Client: The target is a DUF1330 domain-containing protein from Rhodospirillales.

Target sequence: MSAYMIFDVRRGDDRDAMKPYGEKVMSTLEPYGGKIIAASDDVVVREGDWDFDRILIVEFPSMEAAQAWYDSPEYQEILPIRLKANSDQMVIVDGLSAD

Starting nanobody, numbered sequentially: EVQLQASGGGLVQAGGSLRLSCAASGRTYNFPVMAWFRQAPGKEREFVTAIRWNGGPISYTDSVKGRFTISRDNAKNTVYLEMNSLKPEDTAVYYCATENIFFSYNPEDPSAYDYWGQGTQVTVSS

Here is the predicted structure of the unmutated complex.
């Protein structure tokens, strides 16, 4: 049963500060089966008071894999770079079973 | 590994036209934003235009509005720049660029782009 990370990526002002994060983040995802399945700066808001810069969706093979990625030593090493530079928001949700 | 291959430059007379192409490879998804920049000799790299994956053009720098048109073919993972009514002032190396998708950016700032093509020379003679 897949799990989905939904990442509200906020616009930052200091790209140089983010470069080490950007260089490494994909390699942290691969061991946990993380796969980017959507990325859009052109989010169509139909209802509600949403204000987005970018929505990124990453599919993992399970909730356990997604949380193991987030808690991994490799991701935790680079996470402070993003948290210091940006005000992003992220949630992880379970996918539905095919039962 | 992201790779961008820009092509289509050349020598053209003022008032002429060129079409640049930039083909992207190395990912299984289309990039949310792709952009064209240019750099004339002795000048800083300058924003020309950018386009969203599922939207139209984001903006054009003022000096090219009405003359240049950006478009993309997502099936080919390729962005195009149609350049019409070319002026000697358009002479530059034209670079295509795209972003790292894990952080947001100002599309007109060259520091927002992590992946760059090698550039293609456009020369407009009077």
């Amino acid at each position: 049963m897949s799990a989905y990370m939904i990442f509200d990526v906020r616009r930052g002002d200091d790209r140089d500060a983010m470069k080490p994060y950007g260089e490494k983040v994909m390699s942290t995802l691969e061991p946990y089966g993380g796969k980017i399945i959507a990325a859009s700066d052109d989010v169509v808001v139909r209802e509600g008071d949403w204000d987005f810069d970018r929505i990124l969706i990453v599919e993992f093979p399970s909730m356990e894999a997604a949380q193991a990625w987030y808690d991994s030593p490799e991701y935790q090493e680079i996470l402070p770079i993003r948290l210091k530079a940006n005000s992003d928001q992220m949630v992880i949700v379970d996918g539905l079973s095919a039962d | 590994e992201v790779q961008l291959q820009a092509s289509g430059g050349g020598l053209v007379q003022a008032g002429g036209s060129l079409r640049l192409s930039c083909a992207a490879s190395g990912r299984t998804y289309n990039f949310p934003v792709m952009a064209w920049f240019r750099q004339a000799p002795g000048k800083e790299r300058e924003f020309v235009t950018a386009i969203r994956w599922n939207g139209g053009p984001i903006s054009y720098t003022d000096s090219v509005k009405g003359r240049f048109t950006i478009s993309r073919d997502n099936a080919k993972n390729t962005v195009y720049l149609e350049m019409n009514s070319l002026k000697p002032e358009d002479t530059a190396v034209y670079y295509c660029a795209t972003e790292n998708i894990f952080f947001s950016y100002n599309p007109e700032d060259p520091s927002a782009y992590d992946y760059w093509g090698q550039g293609t020379q456009v020369t407009v003679s009077s």

Consultant: Every structure and outcome here is a computed prediction, and none comes from measurement.

Client: Is predicted binding better after I101W and F102I in the binder's CDR3, or not?

Consultant: Not. It's worse. In the starting design, I101 rests against target I36, A39 and L56 and hydrogen-bonds through its backbone to R54. F102 nestles among target V25, M26, L29, I36 and L56. The mutant has no reliable pose, but enlarging one side chain while shrinking its neighbor may spoil the fit to this hydrophobic patch.

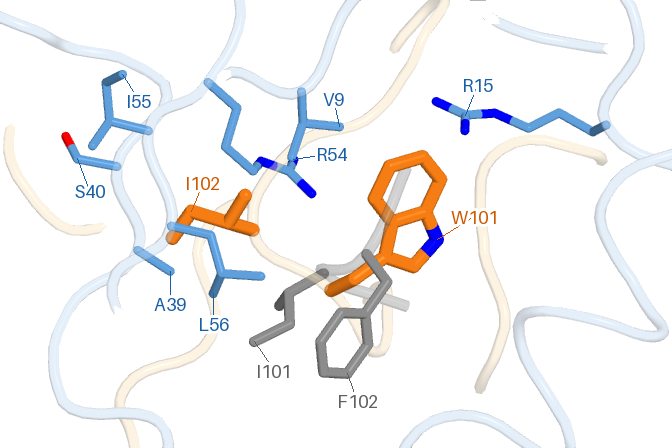
I101W and F102I overlaid on the earlier pose near target A39, R54 and L56, with old side chains gray, new ones orange and target residues blue. Throughout, dashed lines are the polar contacts of just the one model drawn; the text counts only contacts that most of the models share.

Client: Would you keep or drop a mutant with I101D, F102Q and Y105D?

Consultant: Drop it; predicted binding suffers. Its placement is uncertain, and it gives up the CDR3 tyrosine lying against target R15. Putting charged and polar groups where I101 and F102 meet greasy side chains probably costs more than it returns.

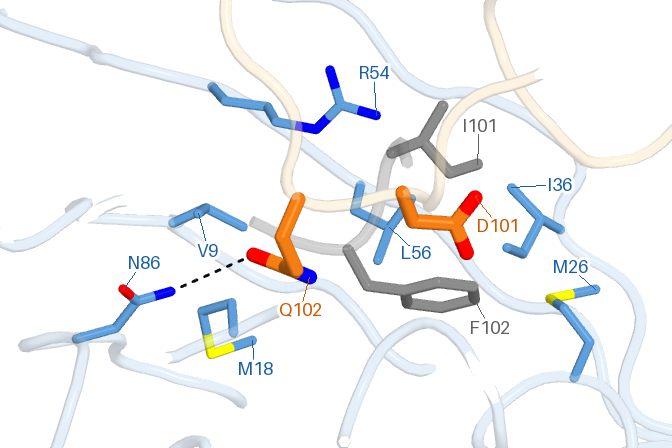
I101D and F102Q near target M26, I36, R54 and L56.

Client: Do V33K and I101Y weaken the interaction with the target?

Consultant: Yes, the modelled interaction weakens. V33, in CDR1, only grazes target D41. A lysine could in principle pair with that acid, but no dependable pose shows it. Tyrosine may also be too bulky for position 101; the effects can't be separated.

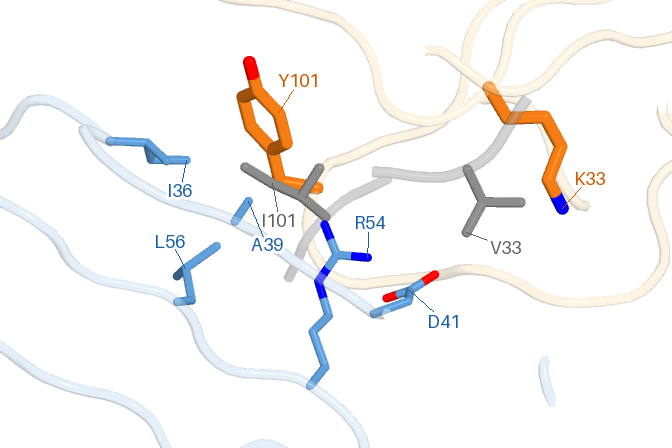
V33K and I101Y near target I36, D41 and L56.

Client: Do F102W, F103N and Y105G confer improved recognition?

Consultant: No; predicted recognition is about the same. W102 keeps the phenylalanine's partners and also reaches target F7, Y21 and V58. N103 loses the contact with target G22, retains M18 and the backbone bond to R54, and adds a backbone bond to R15. G105 merely brushes R15. Gains and losses may cancel, and the starting design remains the running best.

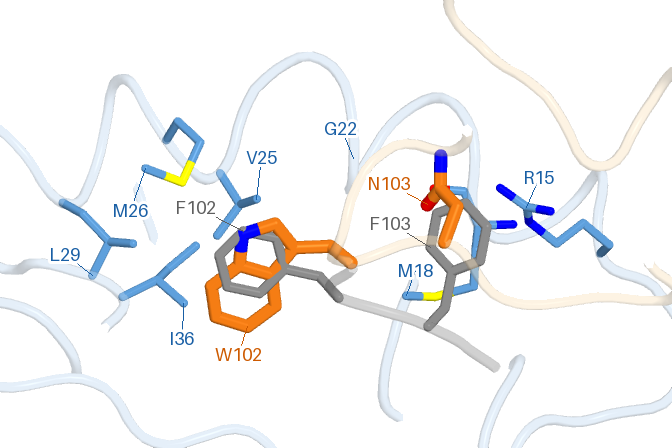
F102W and F103N near target R15, M18, V25 and M26.

Client: How does I101W alone fare against the running best?

Consultant: It's predicted to fare worse. Isoleucine's contacts with target I36, A39 and L56 give way to an uncertain pose. This change is enough to hurt by itself, perhaps because the broad indole ring doesn't fit where a compact, branched side chain does.

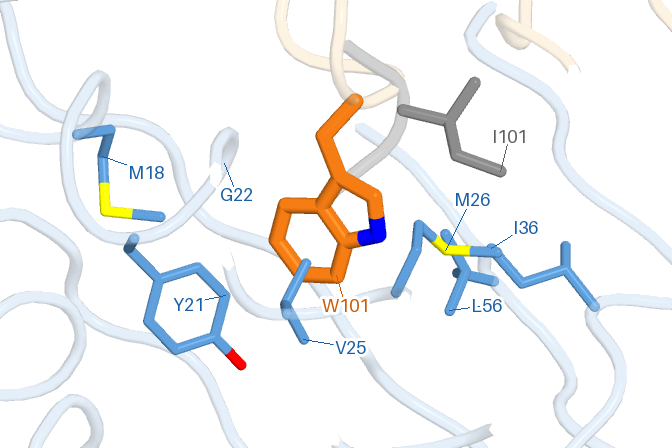
I101W with target M26, I36 and L56.

Client: What happens to predicted affinity with N100H and Y105F?

Consultant: Predicted affinity holds steady, so neither is carried forward. N100, in CDR3, hydrogen-bonds to the backbone of target G22, while Y105 leans on R15. Phenylalanine preserves the ring, and histidine can still hydrogen-bond, but the pose is too doubtful to say whether either contact survives.

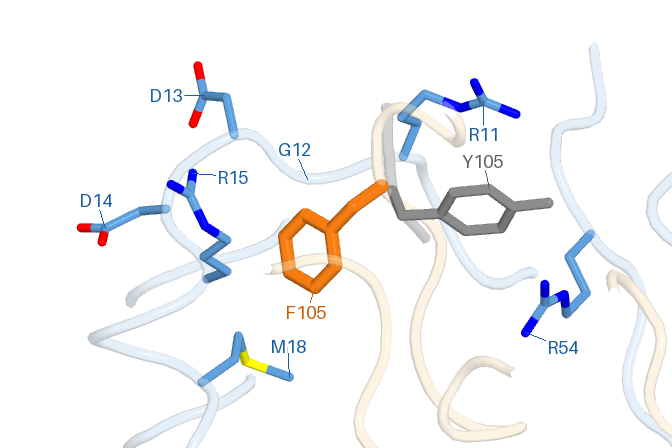
Y105F near target R11, D14 and R15.

Client: Is predicted binding better after N100M, or not?

Consultant: Not. It's worse. Methionine can't replace the asparagine side chain's hydrogen bond to the target G22 backbone. No trustworthy pose emerges, but losing that bond is a plausible cause, and would fit histidine being tolerated.

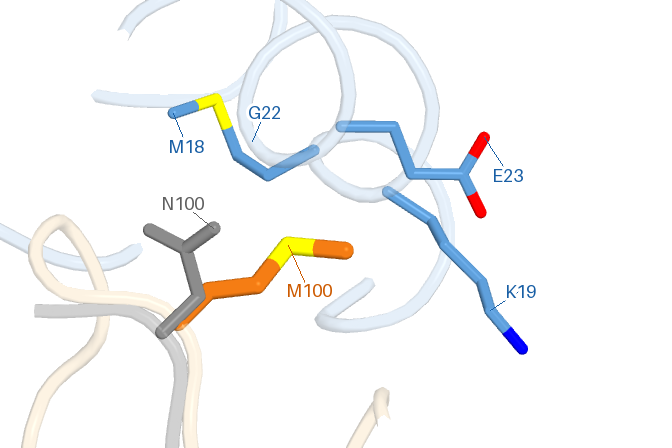
N100M beside target K19, G22 and E23.

Client: Would you keep or drop I101M?

Consultant: Drop it; modelled binding suffers, and the mutant can't be placed with confidence. Methionine is hydrophobic too, but longer, unbranched and more flexible. I infer that target I36, A39 and L56 favor isoleucine's shape as well as its greasiness.

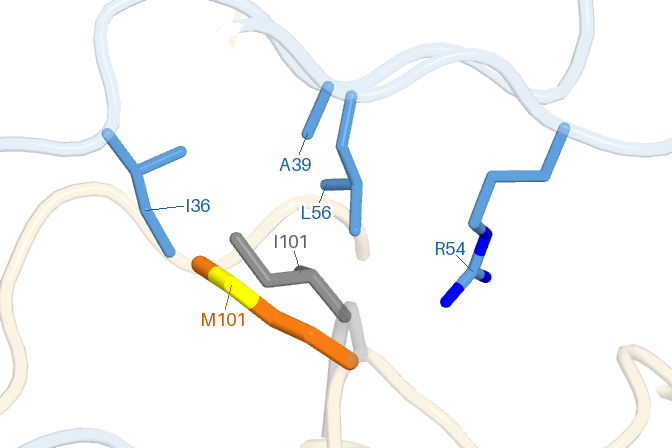
I101M near target I36, A39, R54 and L56.

Client: Does P32Y, in CDR1, weaken the interaction?

Consultant: No, the predicted interaction tightens. Proline touches only target R54. Tyrosine spreads across A39, S40, D41 and R54 and hydrogen-bonds to D41's backbone and side chain, so a large ring with a polar tip seems to suit this edge. Elsewhere, binder R27 gains a salt bridge with target E30 and binder F102 reaches F7, while binder Y29 leaves I36. This becomes the running best.

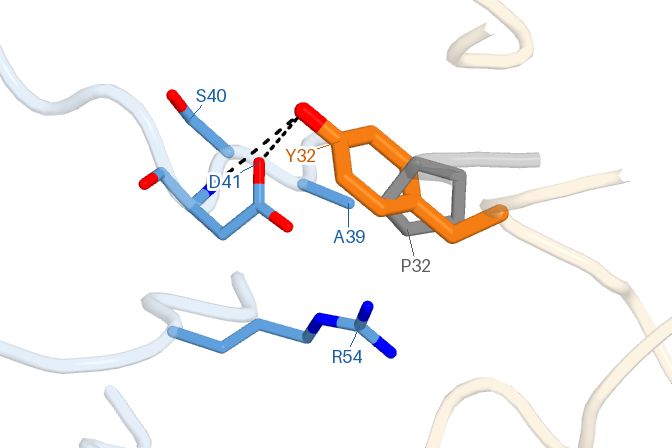
P32Y with target A39, S40, D41 and R54.

Client: Do N30V, Y32H and N100M confer improved recognition?

Consultant: No, predicted recognition worsens sharply, with no credible pose. Together they replace binder N30 against target I36, the tyrosine bonded to D41, and the asparagine bonded to G22. N100M hurts alone in the starting design, and histidine's shorter reach at 32 may add to the damage.

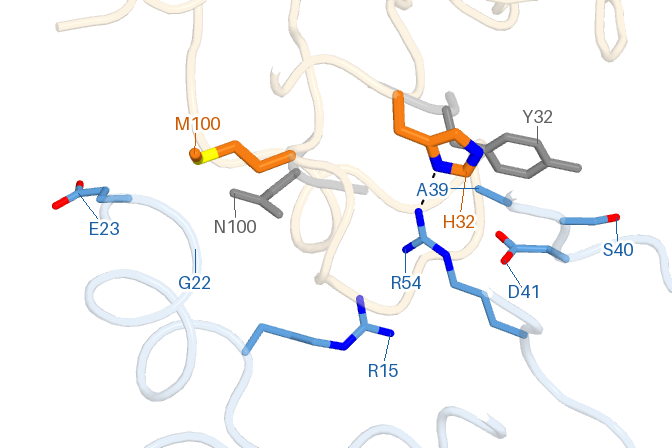
Y32H and N100M near target G22, D41 and R54.

Client: How does the mutant with I101A and F102W compare with the running best?

Consultant: It fares far worse in the prediction, and its position is unresolved. Alanine removes most of the side chain that meets target I36, A39 and L56. Since W102 fits the neighboring pocket in an earlier mutant, I suspect the alanine, though this pair doesn't isolate it.

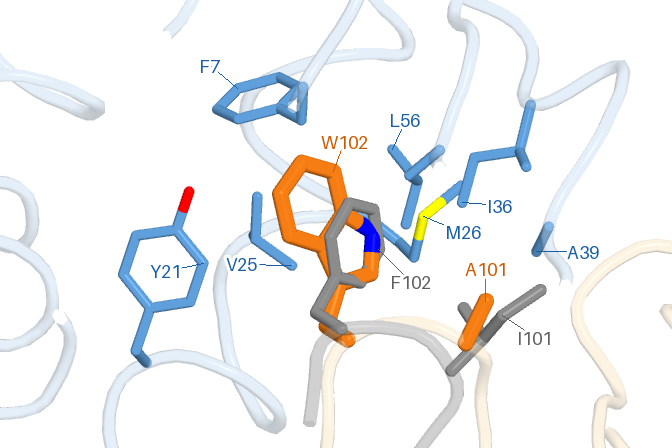
I101A and F102W near target F7, I36, A39 and L56.

Client: Describe the change in predicted affinity from E99Y, N100D and Y105E, all in CDR3.

Consultant: Predicted affinity falls steeply, without a convincing pose. Tyrosine can't keep E99's salt bridge to target R54. Aspartate, unlike N100, can't donate a hydrogen bond to a backbone carbonyl. Glutamate replaces a ring lying along target G12 to R15, a stretch containing the acidic D13 and D14. Any of these could contribute.

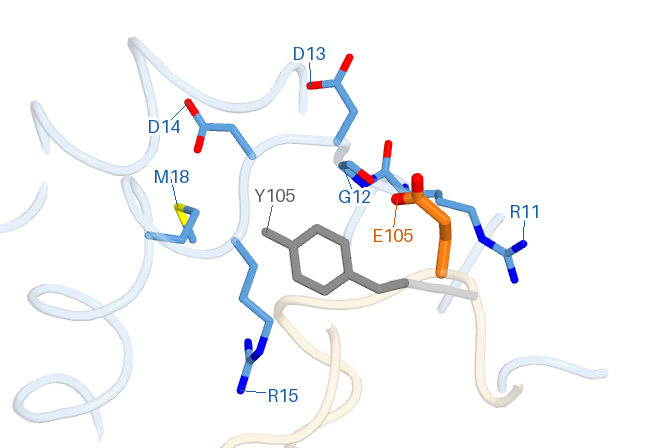
Y105E overlaid on the earlier pose near target D13, D14 and R15.

Client: Is predicted binding better after Y32V, or not?

Consultant: Not. It's worse. Valine still touches target D41 and R54 but loses A39, S40 and the hydrogen bonds. Binder Y29 regains target I36 and Y105 bonds to the R15 backbone, apparently without compensating. Like proline, valine seems too short to cover this site.

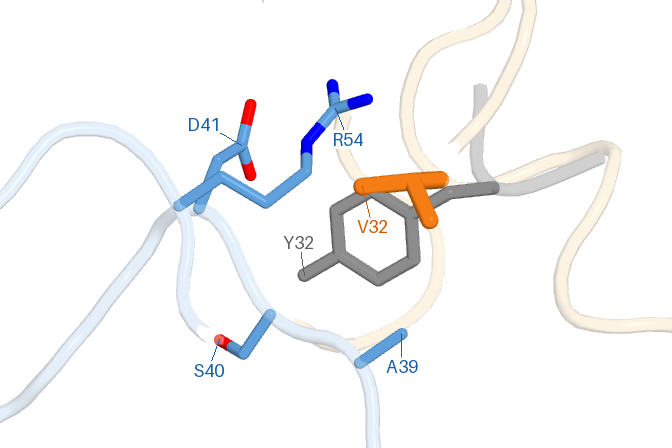
Y32V with target A39, S40, D41 and R54.

Client: Would you keep or drop F103N, S104P and S111N, together in CDR3?

Consultant: Keep them; predicted binding improves greatly, making this the running best. N103 trades phenylalanine's G22 contact and backbone bond to R54 for hydrogen bonds with target R15, and still touches M18. P104 loses serine's backbone bond to target G12, keeps V9 and R11, and adds R54. N111 retains the backbone bond to R15. Proline may stiffen the loop while asparagine secures it, but no change earns the credit alone, and F103N also appears in an earlier neutral mutant.

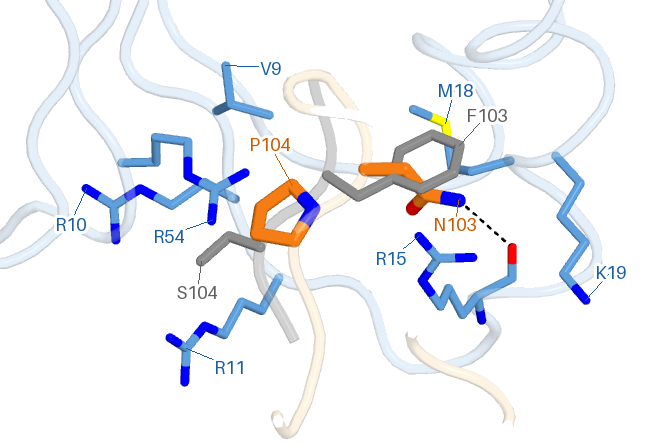
F103N and S104P near target V9, R11, R15 and M18.

Client: Do Y32Q, N103Q and Y105Q weaken the interaction?

Consultant: Yes, the modelled interaction weakens greatly. Q32 holds only target R54, losing A39, S40 and D41. Q103 stays against R15 and M18, but its own backbone no longer bonds to R15. Q105 keeps R15 and adds a bond to the target G12 backbone. The loss at 32 echoes the valine mutant and probably contributes.

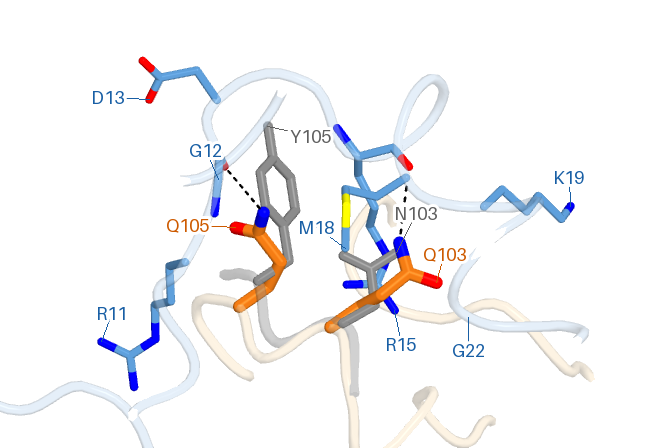
N103Q and Y105Q near target G12, R15 and M18.

Client: Do W53S, in CDR2, and F102W confer improved recognition?

Consultant: Yes, predicted recognition improves, and both join the running best. Neither residue at 53 makes lasting target contact. W102 keeps phenylalanine's partners and extends to target V9 and V58. Binder R52 gains a salt bridge with target D41, while Y32 lets go of D41 and N103 loses its bond to the R15 backbone. Fuller pocket filling may help, but earlier mutants with F102W show no gain, and W53S could act indirectly.

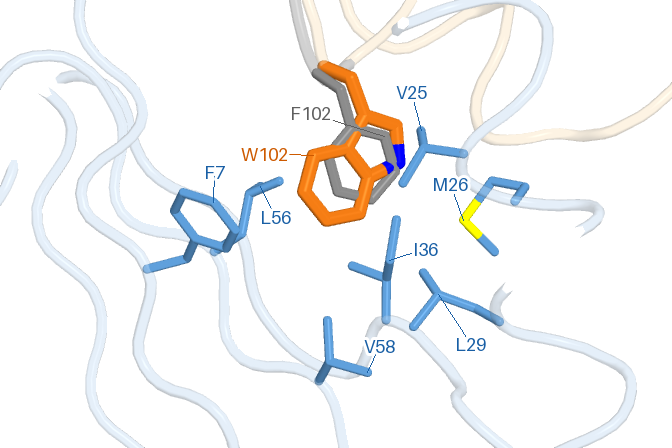
F102W among target F7, V25, M26, L29, I36, L56 and V58.

Client: How does a mutant with Y29Q, W102L and Y113D fare against the running best?

Consultant: It's predicted to fare far worse. Leucine at 102 loses target V9, L29 and V58. In CDR1, Q29 keeps target M26 and adds I36. In CDR3, Y113 only skims target R15, and aspartate makes no stable contact. An underfilled pocket seems the likeliest cause, though it isn't isolated.

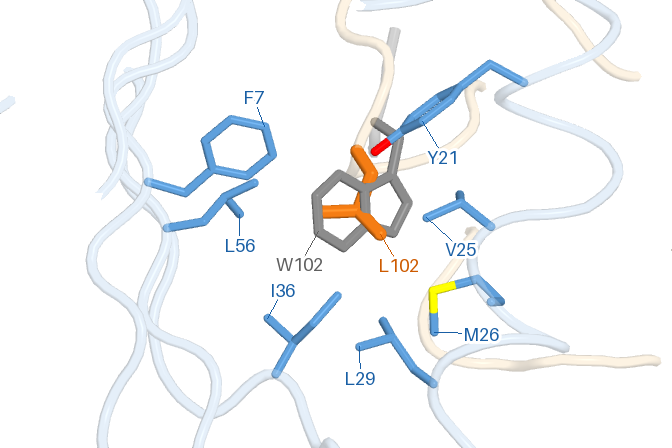
W102L among target F7, V25, L29, I36 and L56.

Client: Which design is best overall?

Consultant: The one carrying P32Y, W53S, F102W, F103N, S104P and S111N. Its predicted binding is far better than the starting design's, and its interface is confidently modelled.

Final sequence: EVQLQASGGGLVQAGGSLRLSCAASGRTYNFYVMAWFRQAPGKEREFVTAIRSNGGPISYTDSVKGRFTISRDNAKNTVYLEMNSLKPEDTAVYYCATENIWNPYNPEDPNAYDYWGQGTQVTVSS

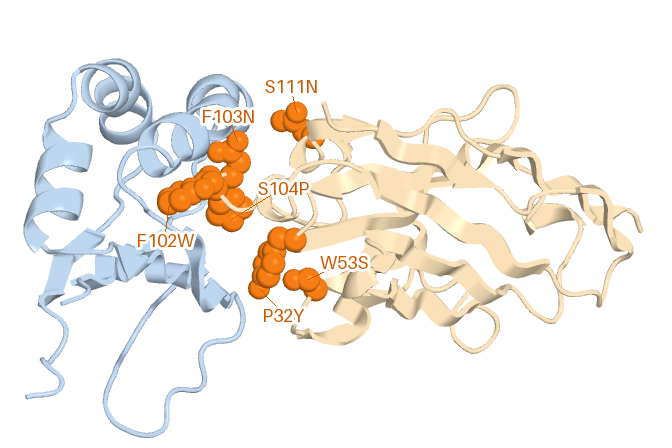
The final complex, with the target pale blue, the binder pale orange and changed side chains as orange spheres.

Client: What does this target want from a binder?

Consultant: The predictions favor a hydrophobic CDR3 core: isoleucine at 101 against target I36, A39 and L56, and a large aromatic at 102 in the pocket lined by F7, V25, M26, L29 and V58. Around it, they favor asparagine at 100 bonding to the target G22 backbone, asparagine at 103 with proline at 104 near target R15 and R11, and tyrosine at 32 over target A39 and R54. The best model also pairs binder R27 with target E30, R52 with D41 and D42, E99 with R54, and D114 with R15, though none of these salt bridges is tested alone.

The predictions argue against replacing I101, putting methionine at 100 or shortening the side chain at 32. Smaller or polar residues at 102 also look unfavorable, although that evidence comes only from combined changes.